Variants of a minibinder against Vibrio RstC

The starting design is an 83-residue helical minibinder that lays its second and third helices against the helices of the Vibrio protein RstC, with its first helix and loops adding contacts. All structures here are computed, and each verdict on binding is predicted from the modelled interface rather than measured.

Target sequence, possibly one domain of RstC: MTVKEYTLSDAEAKLDTIASISLFLSTGNCPREIAFNLQDHMQDEIENLQGILGFMRIYPQIKAQELEHASDS

Starting design: SNERRKLFRDDGIDAESLEEKLLEKAKAVKEALKGDPELQENLLKFFGQIYIAIKAVLDERIELYSEEEEREIYREFLREIGL

Predicted structure:
């Protein structure tokens, strides 16, 4: 399976999900057990978002290394 | 002079726009939870974690921030949302 290229649109979509869950929890209309499960899901989304941002942080260095290997002849 | 590396642009979204969106959403959560400080703090910590990650992208950091740097950026986050 090929590695998916990450984009800021992917990060934005996860931020939207995290924000929607947070605002739903703020309504106070959620039973405690369901609120706990939603917070667990939100934590998963946060970890995924941090991974996307972490990859984007180091991507220029990865690209520079690829260019160095292409010039080794 | 404000040329940033464009590796993160897609569909007109960039890291600065993502930072702005995060702050907008965090302000909404703060206001919605002003009556429940414990839940407010818990949920805002998530937004603070994301803010720190976005700042690292914007600063083009190869290495992660130190713990002290993260605390300073978190305080900046809180000030940006009016806390």
């Amino acid at each position: 399976m090929t590695v998916k290229e990450y984009t800021l649109s992917d990060a934005e979509a996860k931020l939207d999900t995290i924000a929607s869950i947070s605002l739903f929890l703020s309504t106070g209309n959620c039973p405690r057990e369901i609120a706990f499960n939603l917070q667990d899901h939100m934590q998963d989304e946060i970890e995924n978002l941090q991974g996307i941002l972490g990859f984007m942080r180091i991507y220029p260095q990865i690209k520079a290394q690829e260019l160095e290997h292409a010039s080794d002849s | 002079s404000n040329e940033r590396r464009k590796l993160f642009r897609d569909d007109g979204i960039d890291a600065e726009s993502l930072e702005e969106k995060l702050l907008e959403k965090a302000k909404a959560v703060k206001e919605a939870l002003k009556g429940d400080p414990e839940l407010q703090e818990n949920l805002l910590k998530f937004f603070g974690q994301i803010y720190i990650a976005i700042k690292a992208v914007l600063d083009e950091r190869i290495e992660l921030y130190s713990e002290e740097e993260e605390r300073e950026i978190y305080r900046e986050f809180l000030r940006e949302i009016g806390l």

The binder's helix 2 follows the target from Ala11 to Ser26, largely through nonpolar contacts, while binder Lys21 forms salt bridges with target Glu12 and Asp16. Helix 3 covers a hydrophobic surface that includes target Ile18, Leu25, Ile46, Leu49 and Leu53. Binder Phe8 and Ile13 meet target Leu8, and binder Asp11 hydrogen-bonds to target Ser9. Each variant is made from and compared with the template, the best design up to that point.

The variant p.Phe8Ile + p.Leu18Tyr scores far below the starting design. Binder Phe8 originally rests on target Leu8 and Met56, and binder Leu18 on target Ala11 and Glu12. The variant cannot be placed reliably on the target, so there are no new contacts to show which mutation is responsible. Neither is kept.

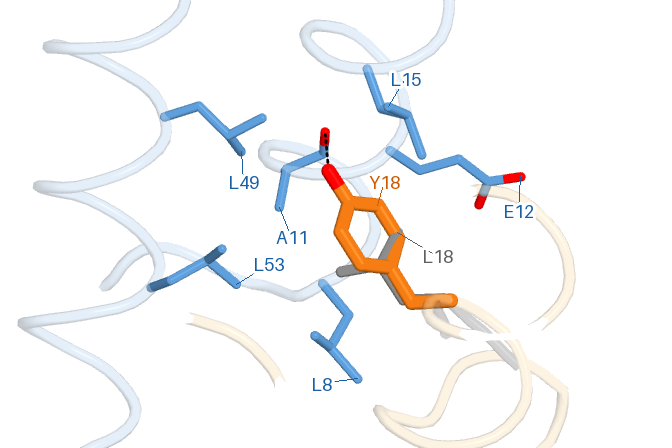
The site of p.Leu18Tyr, with the old side chain in gray, the new one in orange, and target residues including Ala11, Glu12 and Leu15 in blue. In every panel, a dashed line is a polar contact in that particular model; the text counts only contacts that most of the models share.

With p.Asp10Leu + p.Leu39Asn, predicted affinity is lower, and the template stays. Binder loop residue 10 trades a glancing contact with target Thr7 for packing against target Met56 and Tyr59, while residue 39 in helix 3 loses its light touch on target Leu25. The new leucine may draw the loop out of position, though the two effects are not separated.

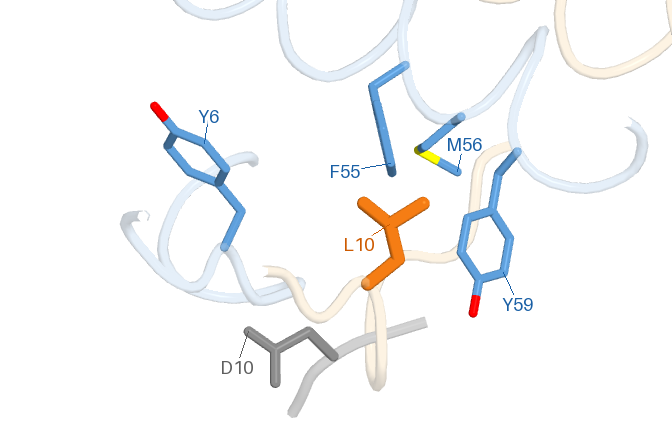
The p.Asp10Leu site near target Phe55, Met56 and Tyr59, with the old binder overlaid on the new pose.

The mutation p.Ala15Leu is predicted to be beneficial. Alanine at this helix 2 position scarcely reaches target Leu8, whereas leucine sits against it, and binder Ile13 gains contact with target Ser9. The longer side chain probably buries more nonpolar surface. This variant becomes the template.

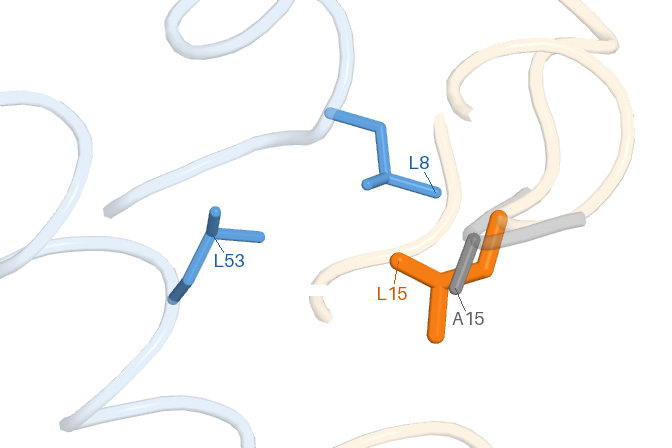
The p.Ala15Leu site with target Leu8 and Leu53.

The variant p.Phe47Leu is predicted to bind more weakly and is dropped. In helix 3, the phenylalanine ring lies against target Ala19 and Ser22, but leucine only grazes target Ile18 and Ser22. It seems too small to fill this space, despite being hydrophobic.

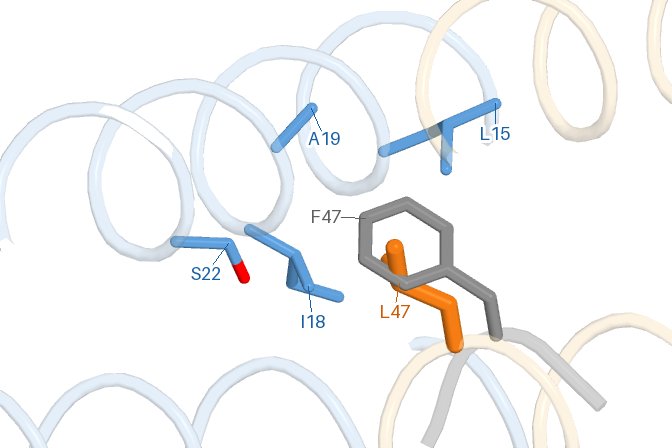
The p.Phe47Leu site with target Ile18, Ala19 and Ser22.

Together, p.Arg4Leu + p.Gln49Ser are predicted to be neutral and are not carried forward. In helix 1, Leu4 reaches target Met56, where arginine has no lasting partner. In helix 3, Ser49 replaces faint contacts with target Ile46 and Gln50 by a hydrogen bond to the latter. Added contacts do not necessarily raise predicted affinity.

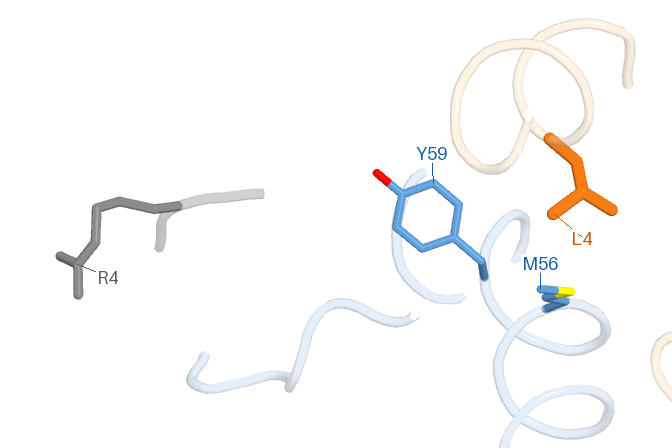
The p.Arg4Leu site near target Met56 and Tyr59, with the old binder overlaid on the new pose.

The modelled interface deteriorates with p.Lys21Tyr, so lysine stays. Tyrosine in this helix 2 position still touches target Leu15 and hydrogen-bonds to target Asp16, but the salt bridges to target Glu12 and Asp16 disappear. This acidic patch appears to prefer a positive charge to a neutral hydroxyl.

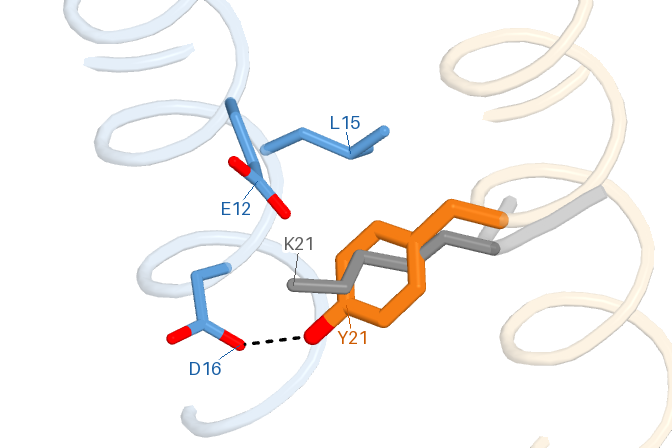
The p.Lys21Tyr site with target Glu12, Leu15 and Asp16.

The mutation p.Asp11Asn is predicted to be strongly deleterious and is rejected. This loop residue loses its hydrogen bond to target Ser9 and finds no stable replacement. Its neighbours Asp10 and Ile13 also let go of target Thr7 and Ser9, respectively. Because asparagine is nearly the same size, the result suggests that the carboxylate, a stronger hydrogen-bond acceptor, helps position the loop.

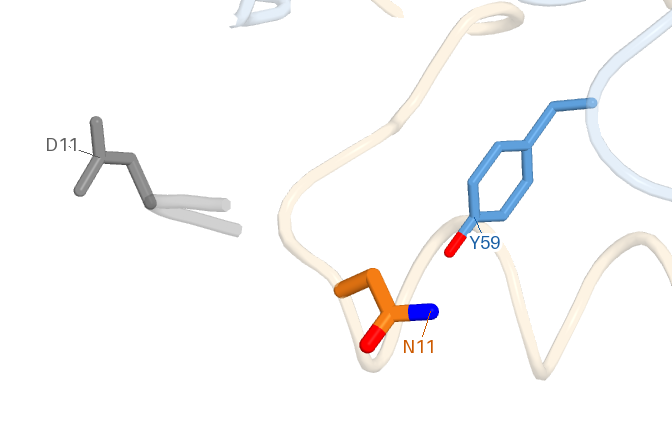
The p.Asp11Asn site with target Tyr59, the old binder overlaid on the new pose.

The variant p.Lys6Leu + p.Phe8Leu scores about level with the template, which is retained. Binder residue 6, previously free of the target, now meets target Lys4 and Phe55. Binder Leu8 keeps the contacts with target Met56 and Tyr59 but exchanges target Phe55 for Tyr6. Binder Arg5 also gains backbone hydrogen bonds to target Thr2 and Lys4, so helix 1 seems to have alternative, comparable ways to engage.

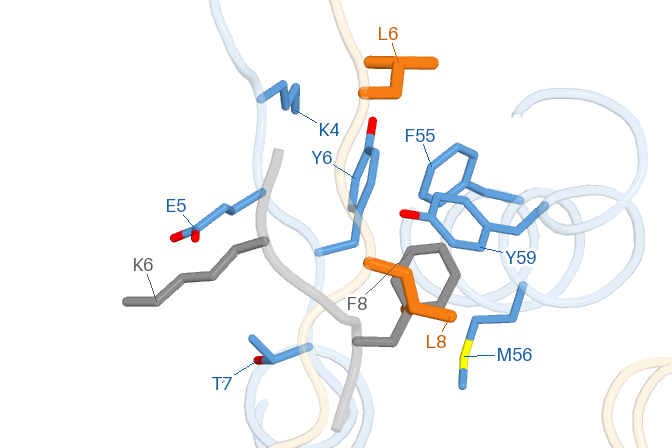
The p.Lys6Leu + p.Phe8Leu sites with target Lys4, Tyr6, Phe55, Met56 and Tyr59.

On its own, p.Gln49Ser leaves predicted affinity essentially unchanged and is not adopted. Serine again hydrogen-bonds to target Gln50, which the binder's glutamine only brushes. Such a bond may do little more than replace one to water.

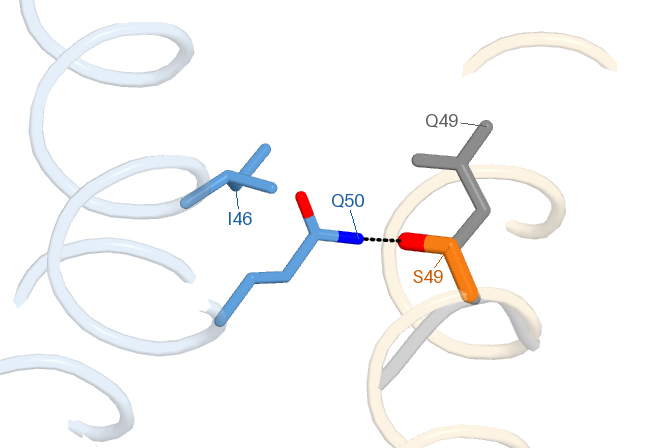
The p.Gln49Ser site with target Ile46 and Gln50.

The variant p.Phe46Pro + p.Phe47Tyr is predicted to bind more tightly and becomes the template. In helix 3, Tyr47 preserves an aromatic ring and adds a hydrogen bond to target Ser22. Binder Pro46 stays against target Ile46 but lacks the phenylalanine's contact with target Met42. Since proline usually strains a helix, the tyrosine is a plausible source of the gain, but neither mutation is tested alone.

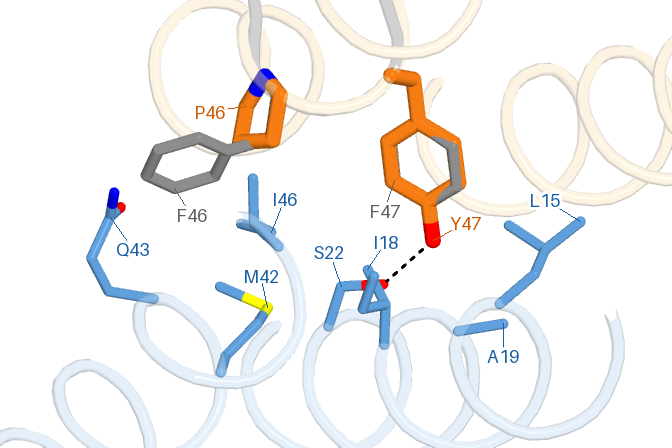
The p.Phe46Pro + p.Phe47Tyr sites with target Ile18, Ser22, Met42 and Ile46.

For p.Glu3Ile + p.Ile50Leu, the predicted effect is neutral, and the template stands. Binder Leu50 contacts target Leu49 as isoleucine does, consistent with an exchange of similarly sized aliphatic groups. In helix 1, Ile3 just skims target Pro60, whereas glutamate makes no persistent contact.

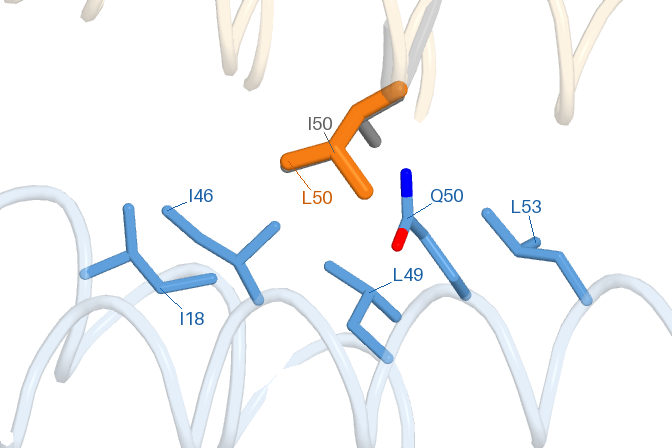
The p.Ile50Leu site with target Ile46, Leu49 and Leu53.

With p.Arg4Asn + p.Arg9Glu, the modelled interface improves, and both mutations are carried forward. Binder Arg4 by now lies against target Tyr59 and Pro60, as does its replacement, while loop residue 9 goes from no regular contact to a marginal one with target Leu8. The clearer changes are nearby: binder Phe8 gains contact with target Tyr6 and a backbone hydrogen bond to target Leu8, and binder Asp10 settles against target Ser9. The pair may act indirectly, by seating this segment better.

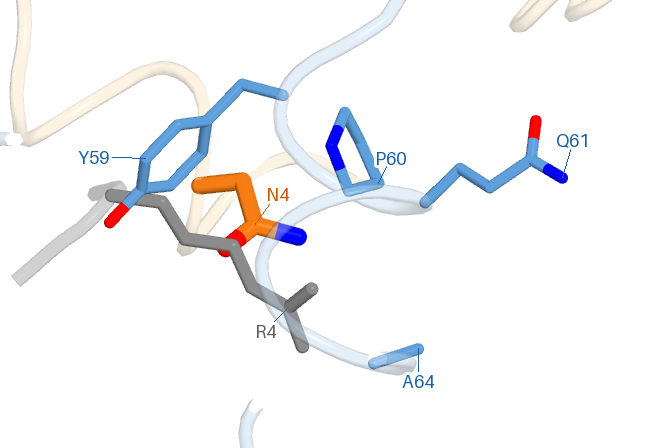
The p.Arg4Asn site with target Tyr59, Pro60 and Gln61.

Predicted affinity is much lower for p.Ile13Arg + p.Val57Glu, which is discarded. Binder Ile13 nestles among target Leu8, Ser9 and Glu12, and arginine holds none of them. In helix 3, Glu57 keeps valine's contacts with target Leu53, Met56 and Arg57, but brings a charge to a largely nonpolar patch. The binder shifts on the target, and either new charge could be the cause.

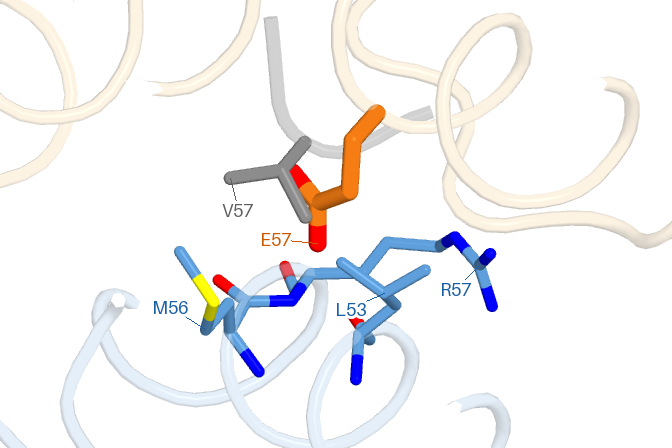
The p.Val57Glu site with target Leu53, Met56 and Arg57.

The variant p.Asn4Phe + p.Leu43His is predicted to bind about as tightly as the template and does not replace it. Binder Phe4 extends its contacts to target Lys63. In helix 3, His43 stays on target Leu25 and adds a hydrogen bond to target Ser26. Losses elsewhere may offset these gains, as binder Ala28 and Val29 come away from target Leu23.

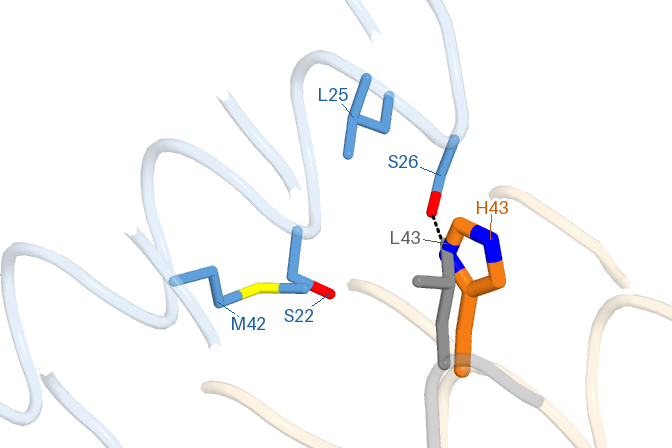
The p.Leu43His site with target Ser22, Leu25 and Ser26.

The pair p.Lys25Arg + p.Leu43Phe scores much the same as the template and is set aside. Binder Arg25 lies over target Ala19 as lysine does, and binder Phe43 reaches target Ser22 as well as Leu25. Position 43 apparently has room for a ring without needing one.

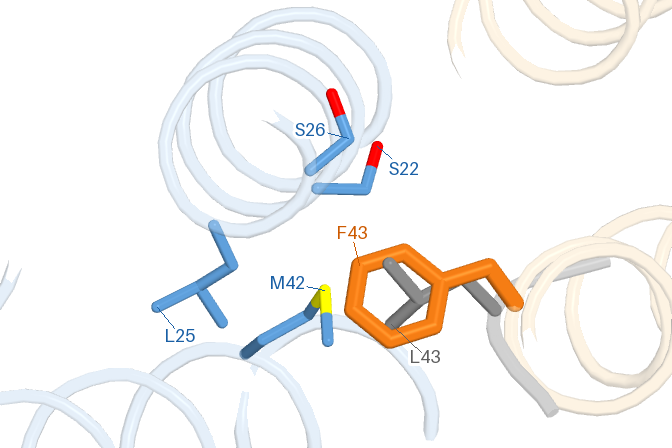
The p.Leu43Phe site with target Ser22, Leu25 and Met42.

With p.Asp11Ile + p.Leu15Arg, the modelled interface deteriorates sharply, and neither mutation is kept. Binder residue 11, only lightly touching target Ser9 in this template, moves to target Met56. Binder Arg15 gives up the leucine's contact with target Leu8, and binder Phe8 loses its backbone bond to that residue. Both mutations remove side chains favored in single variants, so both may contribute.

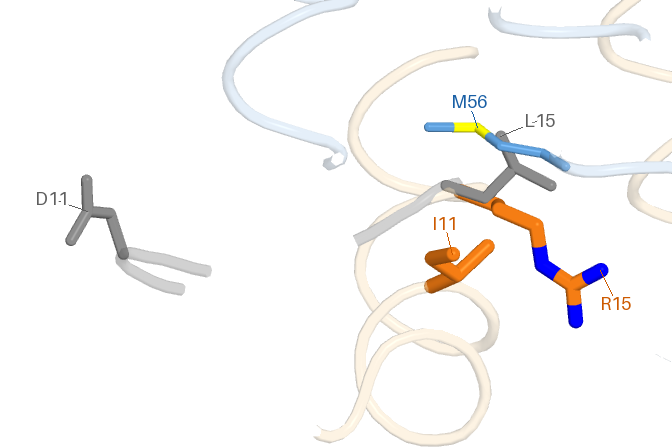
The p.Asp11Ile + p.Leu15Arg sites with target Met56, the old binder overlaid on the new pose.

The variant p.Ala32Pro + p.Ile50Tyr scores far below the template and is rejected. In the template, binder Ala32 lightly touches target Leu23 and Ser26, and binder Ile50 rests on target Leu49. Proline may distort helix 2, or tyrosine may be too bulky, but no dependable model of the complex emerges to check either idea.

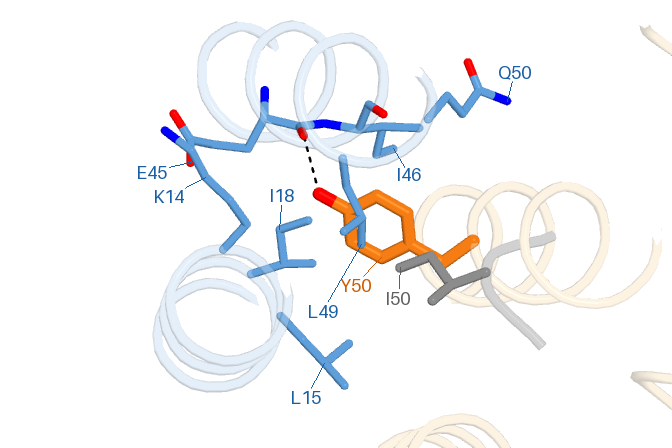
The p.Ile50Tyr site with target Ile18, Ile46 and Leu49.

The best design overall carries p.Arg4Asn + p.Arg9Glu + p.Ala15Leu + p.Phe46Pro + p.Phe47Tyr. It scores far above the start, and its interface is predicted with confidence.

Final design: SNENRKLFEDDGIDLESLEEKLLEKAKAVKEALKGDPELQENLLKPYGQIYIAIKAVLDERIELYSEEEEREIYREFLREIGL

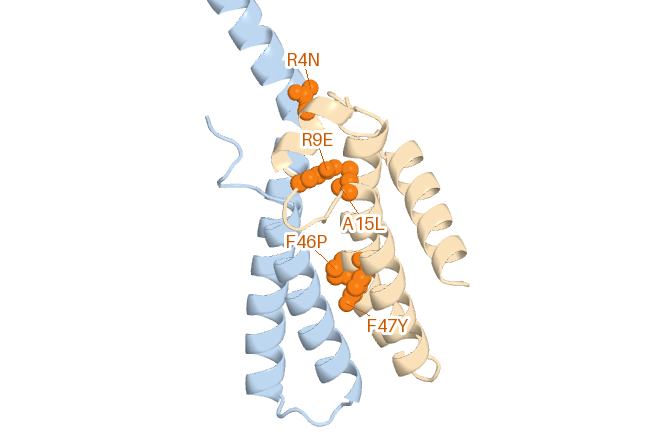
The final complex, with the target in pale blue, the binder in pale orange and side chains that differ from the start as orange spheres.

The predictions favor a binder that covers RstC's hydrophobic surfaces with suitably sized nonpolar side chains: binder Ile13 and Leu15 at target Leu8, isoleucine or leucine at binder position 50 against target Leu49, and binder Val57 by target Leu53 and Met56. Binder Phe8 also lies against target Met56 and Tyr59, though leucine is tolerated there alongside p.Lys6Leu. Binder position 47 favors an aromatic ring, with tyrosine able to hydrogen-bond to target Ser22. The preferred polar anchors are binder Lys21 at target Glu12 and Asp16, and binder Asp11 near target Ser9. Binder positions 4, 43 and 49 appear more permissive.

The predictions argue against removing the charge at binder position 11 or 21, or shrinking residue 47. On the less certain evidence of paired mutations, they also discourage charges at binder positions 13, 15 and 57, tyrosine at 18 or 50, and proline at 32.